# Mutating an antibody Fv against an alphaproteobacterial toxin

The target is a toxin from Alphaproteobacteria, possibly a single domain of the full protein.

Target sequence: MPASNLTAYRLTPAAQCDLEDIWLYTAQTWSMAQADRYTDIIEDTFDRLLFMPEMARERPEFDPPVRIHPSSRHLIIYRVEQDQLIILRVLGAGQDWQTILRAADQ

The site is a helical stretch bearing charged and hydrophobic side chains, together with the loop that follows it and a segment near the N terminus. The binder is an antibody Fv with a heavy chain (HC) and a light chain (LC).

Starting design: VH: QVQLKESGPGLVAPSQSLSITCTVSGFSVSARSVHWVRQPPGKGLEWLGVIWADGFLLYNSALMSRLSINRDNSKSQVFLKLNSLQTDDTAIYYCARDKVGHFGSFAYWGQGTLVTVSA VL: DIQMTQSPASLSASVGETVTITCRASENVGLLLAWYQHKQGKSPQLLVYNANNLAEGVPSRFSGSGSGTQFSLKINSLQPEDFGSYYCQHSRNIPLTFGGGTKLEIK

Predicted structure:
Amino acid sequence: MPASNLTAYRLTPAAQCDLEDIWLYTAQTWSMAQADRYTDIIEDTFDRLLFMPEMARERPEFDPPVRIHPSSRHLIIYRVEQDQLIILRVLGAGQDWQTILRAADQ
Amino acid sequence: QVQLKESGPGLVAPSQSLSITCTVSGFSVSARSVHWVRQPPGKGLEWLGVIWADGFLLYNSALMSRLSINRDNSKSQVFLKLNSLQTDDTAIYYCARDKVGHFGSFAYWGQGTLVTVSA
Amino acid sequence: DIQMTQSPASLSASVGETVTITCRASENVGLLLAWYQHKQGKSPQLLVYNANNLAEGVPSRFSGSGSGTQFSLKINSLQPEDFGSYYCQHSRNIPLTFGGGTKLEIK
């Protein structure tokens, strides 16, 4: 896998809300320690995507195309635009993420 | 507090294998990447490899045939194994962790452990 | 592999002086460059990441600059605790590689 020149990733407002919701749900269900651990896993995956952004293929069925990579029980939806890695969403693997993403195409 | 600490054998004979343990606290080894770096005496630093949170491995190709990285999440430990030792494998061995959001920028280091490979 | 060449290899300076250490990459690494301080008997300490960002707790007398293949670490108003070795390191691709180091001695 070729590495990239990207220095940082950026979360959209929707992705930021996704992460906050994940942390809150995990903290309420299990513990603050487990919520921190789980968000660490997701952030570690962001760092790997930043280092190797082409690890997941582009999905042309979405407009504009996105890339989708799993992290534990979630999917990270992202794109590379203008030398930035953009985290579009962090969605539960059991959610109807295809419908969510197609609605955002509008 | 993020902390890492290496422990190793000190002295090892050539042709044998080296095993070093990195024990961590303040984070989970299953949630953050951990790197290995070494410094031969009087020389610069050499990156050896990384294990990511999901277990994905990347190695320095110069050592890839002799090197393995494993971990035990229940013990908060990451292991480095280097086979077929040569005297030029003598070095201080470090484990290190990235600054969040900045892969390859090592914000946290262990104290290092000296391994001498000598007949 | 990307080769990192540091200069000078050794440098002596007095307290209060300003020194600059340079680092050249054999290939374009963009801004993916870090600087470390490494004192005898201690582990390395991150000073700068992404070429020009100071790590937490690092005094403002340190600064990094450059991009692509040419980088500098500047230390203004040198203090006695600044002696030791300094290393640059890229994170553009694997292997991550370090410069050969610069030993800074305080007169």

Numbering is sequential along each chain and follows no antibody scheme. Binder residues carry HC or LC, and all others belong to the toxin. Each mutant is compared with the parent, the best design at that point. All structures and effects on binding described here are computed predictions, not laboratory measurements.

## Mutant 1: HC G101R and LC N93T

Are HC G101R and LC N93T, taken together, predicted to raise affinity?

Result: No, predicted affinity falls. HC Gly101 in CDR-H3 makes a backbone hydrogen bond to Asp47, whereas the arginine lies against Tyr9 and forms a salt bridge with Glu43. In CDR-L3, LC Thr93 meets Met1, while LC Asn93 only grazes Ala3 and Phe51. The light chain also loses hydrogen bonds to Asn5 and Thr7, which may outweigh the gains, but neither mutation can be blamed alone. The starting design remains the parent.

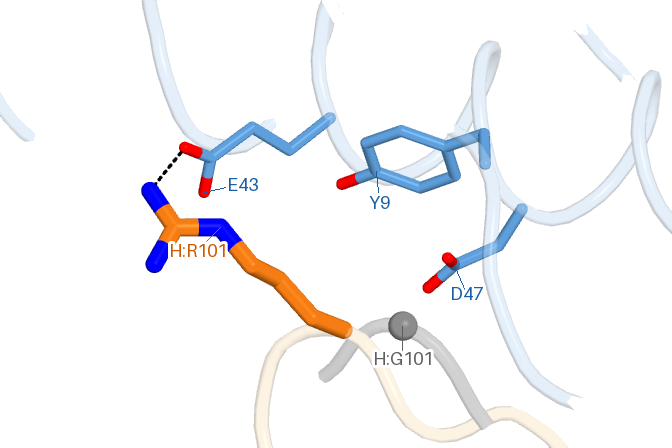
HC G101R with toxin Tyr9, Glu43 and Asp47; close-ups show the old side chain in gray, the new one in orange and toxin residues in blue. Each close-up shows one of several predicted models, with close polar atoms joined by dashes; a bond that most other predictions lack is treated as absent in the text.

## Mutant 2: HC L58S and LC N50S

If HC L58S and LC N50S go into the binder, is the modelled complex more or less stable?

Result: Far less stable in the model, so the parent stays. In the parent, LC Asn50 in CDR-L2 rests on Thr7 and hydrogen-bonds to its backbone, and HC Leu58 in CDR-H2 brushes Phe51. Serine may be too short for either role, but the mutant cannot be placed reliably, so its contacts are unknown.

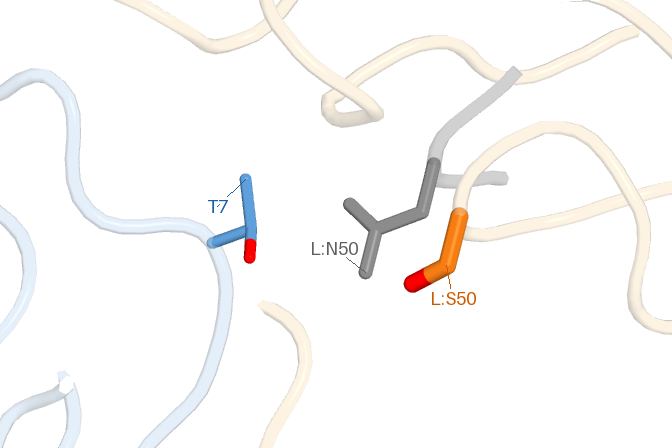
LC N50S with toxin Thr7.

## Mutant 3: HC F103Y and LC I94R

Would you expect HC F103Y with LC I94R to improve, impair or maintain binding?

Result: The pair is expected to impair it greatly and is dropped. HC Phe103 and LC Ile94 both press against Phe51. The tyrosine keeps that contact and adds Asp47, but the arginine hardly reaches the ring. Although HC Leu58 now also meets Phe51, polar groups probably suit this hydrophobic patch poorly.

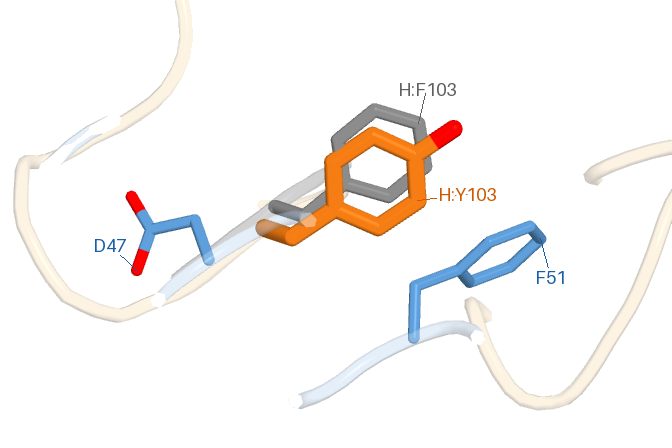
HC F103Y with toxin Asp47 and Phe51.

## Mutant 4: HC V29H

Is HC V29H predicted to be a gain-of-affinity mutation?

Result: Yes, predicted affinity improves, and this mutant becomes the parent. HC Val29 in CDR-H1 has no consistent toxin contact, and the histidine only skims Asp40. Nearby, HC Arg32 gains a salt bridge to Asp47 and packing against Asp44, HC Trp52 shifts from Asp47 to Asp44, and HC Ser28 stops leaning on Arg37. The benefit may be indirect, through a better seating of the loop on the acidic helix.

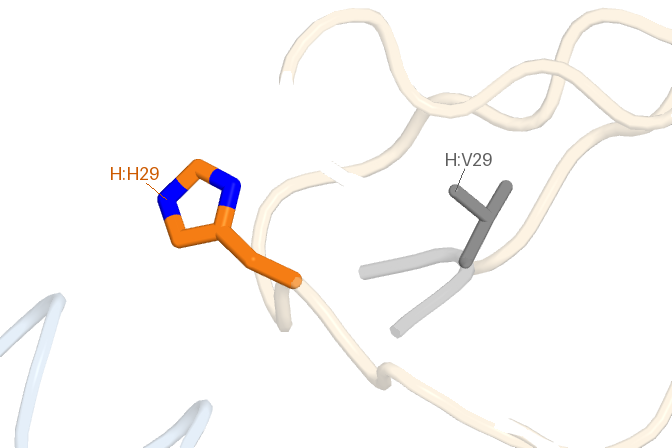
HC V29H, with the old binder laid onto the new pose and no toxin residue near enough to draw.

## Mutant 5: LC L32R

With LC L32R in the binder, is the modelled complex more or less stable?

Result: About equally stable in the model, and the mutation is not kept. LC Leu32 in CDR-L1 sits against Asn5 and Thr7. Arginine instead hydrogen-bonds to the backbone of Ser4 and Leu6, apparently an even trade of packing for polar contacts.

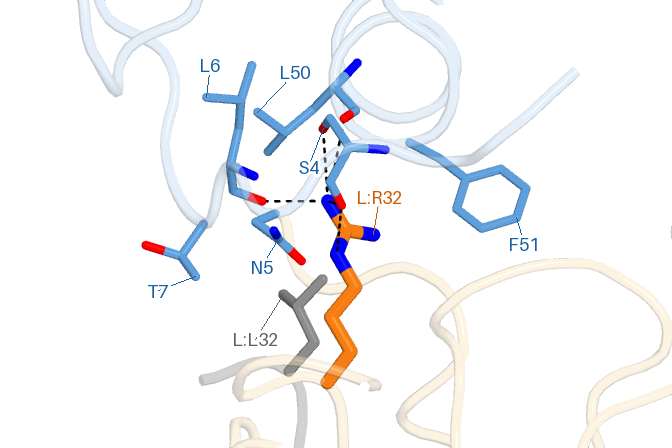
LC L32R with toxin Ser4, Asn5, Leu6, Thr7, Leu50 and Phe51.

## Mutant 6: HC D54P and LC L31I

Are HC D54P and LC L31I expected to improve, impair or maintain binding?

Result: They severely impair predicted binding, and the parent stands. HC Asp54 in CDR-H2 forms a salt bridge with Arg48, while LC Leu31 makes only glancing contact with Thr7. The mutant has no dependable binding geometry. Proline removes the charge and restricts the backbone, making it the likelier cause, though it is not tested alone.

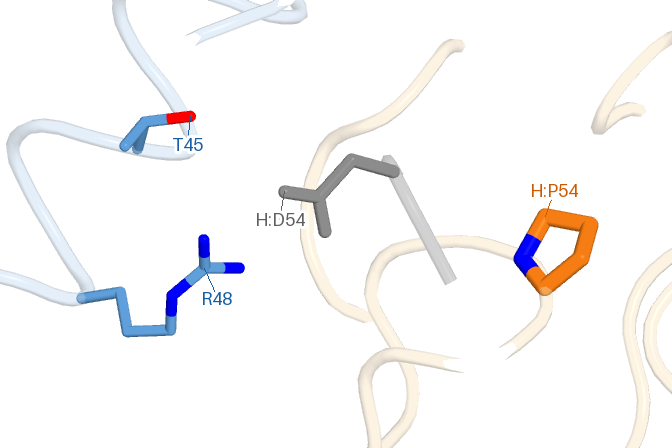
HC D54P with toxin Thr45 and Arg48, the mutant laid onto the parent's pose.

## Mutant 7: HC H29L and HC G101R

Do HC H29L and HC G101R bring a predicted gain in affinity?

Result: No, predicted affinity drops sharply, and the pair is discarded. In the parent, HC His29 lies at the edge of Asp40 and the HC Gly101 backbone bonds to Asp47. Changing both may disturb two loops facing the acidic helix, but the mutant's placement is too uncertain for contacts to explain the loss.

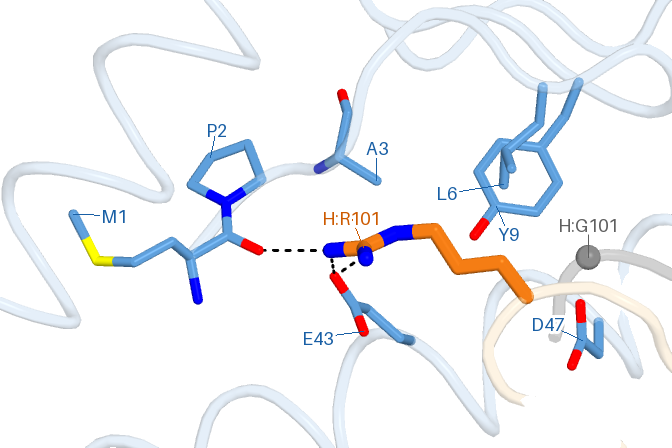
HC G101R with toxin Met1, Pro2, Ala3, Leu6, Tyr9, Glu43 and Asp47.

## Mutant 8: HC W52L and HC D54K

If the binder takes HC W52L and HC D54K, is the modelled complex more or less stable?

Result: Much less stable by prediction, so neither is kept. HC Trp52 lies across Asp44 and Arg48, and HC Asp54 pairs with that same arginine. No trustworthy structure emerges for the mutant. Plausibly, leucine covers less surface and lysine brings a repelling positive charge toward Arg48.

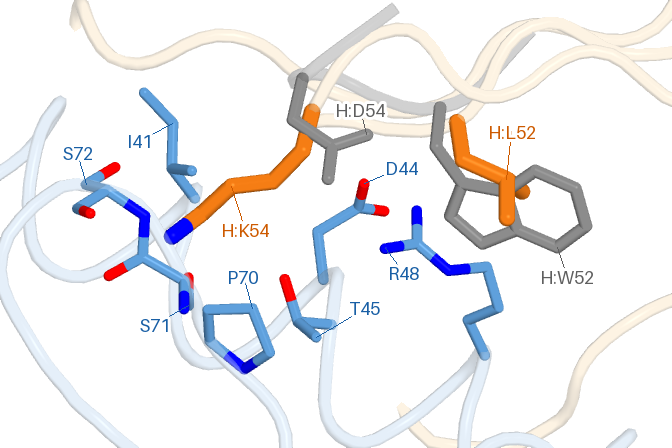
HC W52L and HC D54K with toxin Ile41, Asp44, Thr45, Arg48, Pro70, Ser71 and Ser72, the mutant laid onto the parent's pose.

## Mutant 9: HC R32Y

Would you expect HC R32Y to improve, impair or maintain binding?

Result: It is expected to impair binding, and the arginine stays. HC Arg32 forms salt bridges with Asp40, Glu43 and Asp47 and rests against Asp44. Tyrosine merely brushes Asp44, and LC Arg92 loses its hydrogen bond to the Ala3 backbone. This single mutation suggests that the acidic face needs a positive partner here.

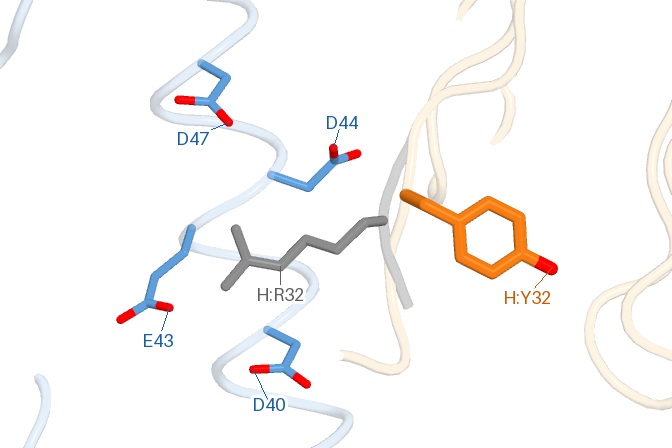
HC R32Y with toxin Asp40, Glu43, Asp44 and Asp47.

## Mutant 10: HC S30G and HC F103A

Is HC S30G with HC F103A predicted to be a gain-of-affinity combination?

Result: No, it reduces predicted affinity and is set aside. HC Ser30 has no lasting contact in this parent, while the glycine backbone bonds to Asp40. HC Ala103 still meets Phe51, and HC Trp52, HC Leu58 and LC Leu96 close around that ring, with the tryptophan leaving Asp44. This repacking may not make up for the missing phenyl group.

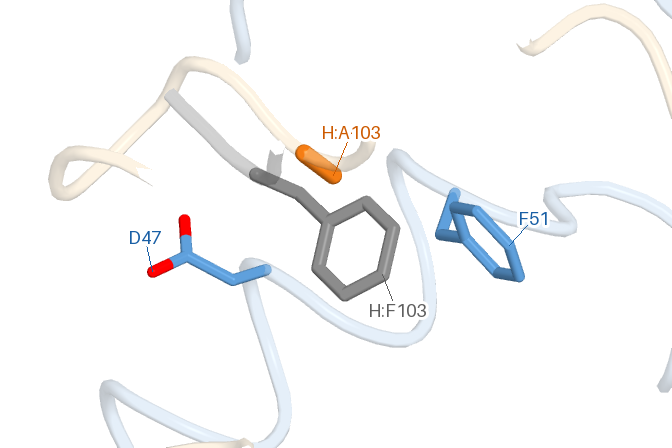
HC F103A with toxin Asp47 and Phe51.

## Mutant 11: HC S30G

With HC S30G alone, is the modelled complex more or less stable?

Result: About equally stable in the model, so the parent is unchanged. Neither serine nor glycine holds a persistent toxin contact here. Because this mutation is neutral alone, the loss in mutant 10 probably comes from HC F103A.

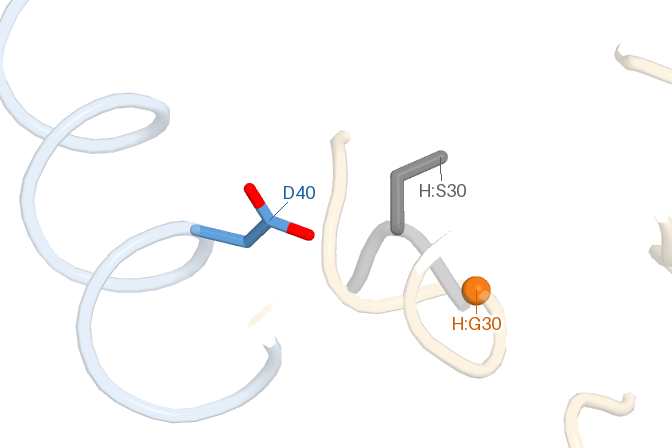
HC S30G with toxin Asp40.

## Mutant 12: HC A31M and LC I94V

Are HC A31M and LC I94V expected to improve, impair or maintain binding?

Result: They improve predicted binding, and both enter the parent. HC Ala31 touches only Arg37, whereas methionine stretches across Arg37, Asp40 and Ile41. LC Val94 preserves the isoleucine's contact with Phe51, though LC Arg92 loses its bond to the Ala3 backbone. Broader packing by the flexible, nonpolar methionine is a plausible explanation, but the two effects are not separated.

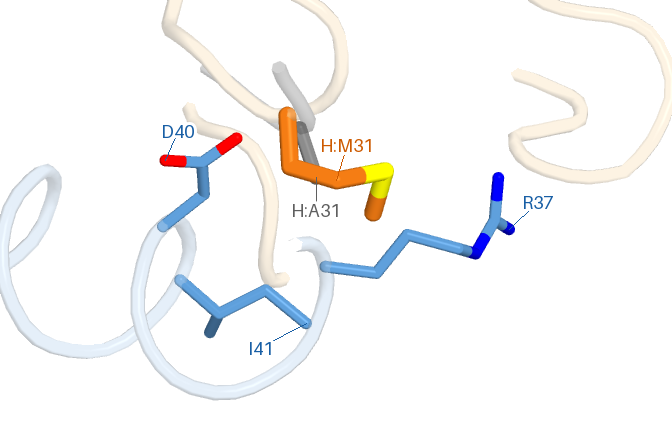
HC A31M with toxin Arg37, Asp40 and Ile41.

## Mutant 13: HC D98N and HC G101R

Are HC D98N and HC G101R together predicted to raise affinity?

Result: Yes, predicted affinity improves, and this mutant is the new parent. HC Arg101 gives up the glycine's bond to Asp47, lying against Tyr9 and hydrogen-bonding to its backbone. Neither HC Asp98 nor HC Asn98 engages the toxin steadily.

The same arginine appears in mutants 1 and 7, which fare worse, so its companions or the parent seem to matter. Removing a negative charge from CDR-H3 might free the arginine to reach the Tyr9 backbone, but neither mutation is tested alone.

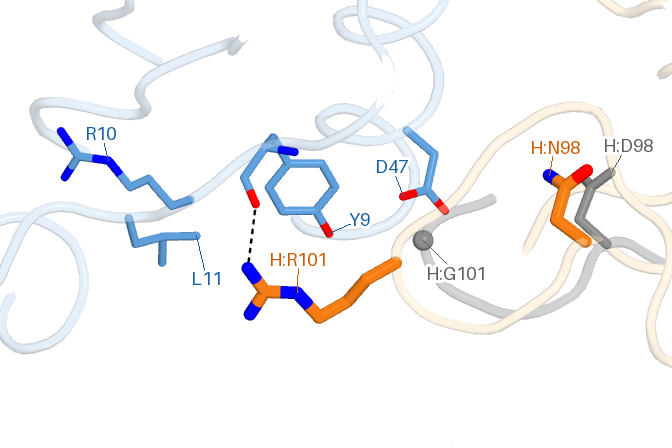
HC G101R and HC D98N with toxin Tyr9, Arg10, Leu11 and Asp47.

## Mutant 14: HC S30Y and LC G30D

If HC S30Y and LC G30D go in, is the modelled complex more or less stable?

Result: Far less stable in the model, and both are dropped. In the current parent, the HC Ser30 backbone bonds to Asp40, and tyrosine replaces that bond with packing. LC Asp30 presses on Asn5, which the glycine only grazes. HC Ala53 gains contact with Ile41, but HC Arg101 loses its Tyr9 hydrogen bond and LC Leu31 its packing on Thr7. Added bulk at either position may shift the binder.

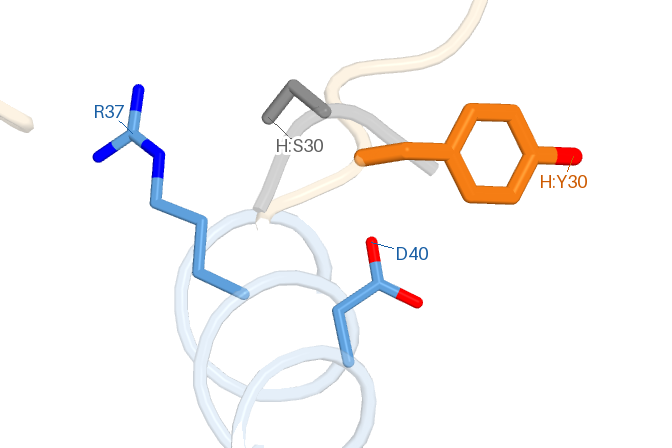
HC S30Y with toxin Arg37 and Asp40.

## Mutant 15: HC H29K and LC S91I

Would you expect HC H29K with LC S91I to improve, impair or maintain binding?

Result: The pair is expected to impair it greatly, so the parent stays. HC His29 now hydrogen-bonds to Asp40, and LC Ser91 in CDR-L3 just reaches Phe51. The mutant finds no convincing position on the toxin. Lysine may not reproduce the histidine's fit, or the branched isoleucine may crowd its surroundings.

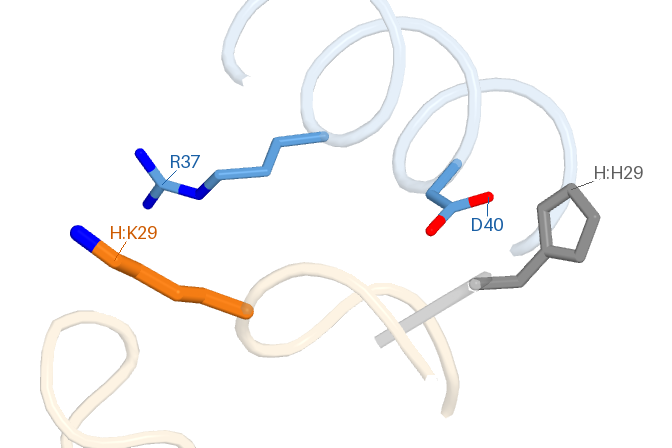
HC H29K with toxin Arg37 and Asp40, the mutant laid onto the parent's pose.

## Mutant 16: HC L58A

Is HC L58A predicted to be a gain-of-affinity mutation?

Result: No, predicted affinity falls steeply, and the leucine is retained. In this parent HC Leu58 nestles against Phe51 and Met52, and alanine holds neither. HC Trp52 moves from Asp44 to Phe51, and HC Arg101 loses its bond to the Tyr9 backbone. The leucine appears to fill a hydrophobic space and keep other contacts aligned, which also fits mutant 2.

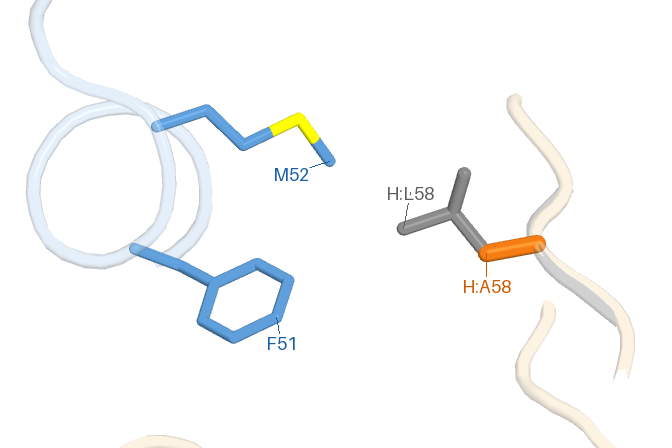
HC L58A with toxin Phe51 and Met52.

## Mutant 17: LC S91L

With LC S91L in the binder, is the modelled complex more or less stable?

Result: Much less stable by prediction, and the mutation is rejected. LC Ser91 has only slight contact with Phe51, yet the leucine mutant cannot be modelled on the toxin with any confidence. Together with the isoleucine of mutant 15, this suggests too little room for a larger side chain, even a hydrophobic one.

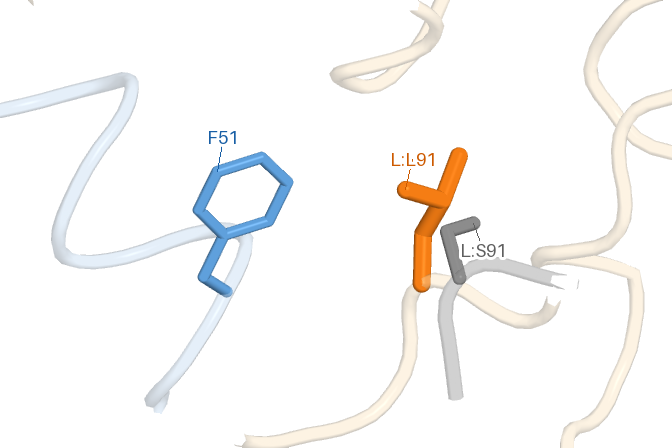
LC S91L with toxin Phe51.

## The design with HC V29H, A31M, D98N, G101R and LC I94V

Mutant 13 is the best design overall. It is predicted to bind far better than the starting design, and its interface is modelled with confidence.

Final design: VH: QVQLKESGPGLVAPSQSLSITCTVSGFSHSMRSVHWVRQPPGKGLEWLGVIWADGFLLYNSALMSRLSINRDNSKSQVFLKLNSLQTDDTAIYYCARNKVRHFGSFAYWGQGTLVTVSA VL: DIQMTQSPASLSASVGETVTITCRASENVGLLLAWYQHKQGKSPQLLVYNANNLAEGVPSRFSGSGSGTQFSLKINSLQPEDFGSYYCQHSRNVPLTFGGGTKLEIK

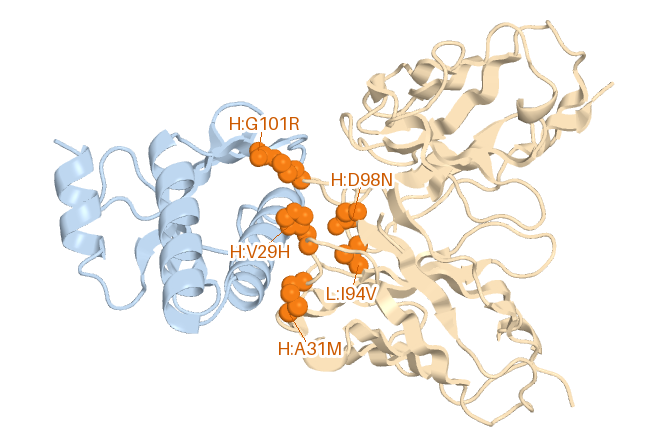
The whole final complex, with the toxin in pale blue, the binder in pale orange and side chains that differ from the start as orange spheres.

## What this toxin wants from a binder

Along the helix, the predictions favor complementary charges: HC Arg32 against Asp40 and Glu43, and HC Asp54 against Arg48, which aromatic HC Trp52 and HC Phe56 also cover. HC His29 bonds to Asp40, the long HC Met31 reaches Ile41, and the backbones of HC Ser33 and HC Ala53 hold Asp44.

Around Phe51 they favor fitted hydrophobic side chains: HC Leu58, HC Phe103, LC Leu96 and valine or isoleucine at LC position 94. Near the N terminus, they favor hydrogen-bond donors to the toxin backbone, namely LC Asn50, LC Arg92 and HC Arg101, the last favored only in the mutant that also carries HC Asn98.

The predictions argue against replacing HC Arg32 with an uncharged ring, shrinking HC Leu58 or HC Phe103, and enlarging LC Ser91. Paired mutations give less certain warnings against losing HC Asp54, placing charge beside Phe51, and adding bulk at position 30 of either chain.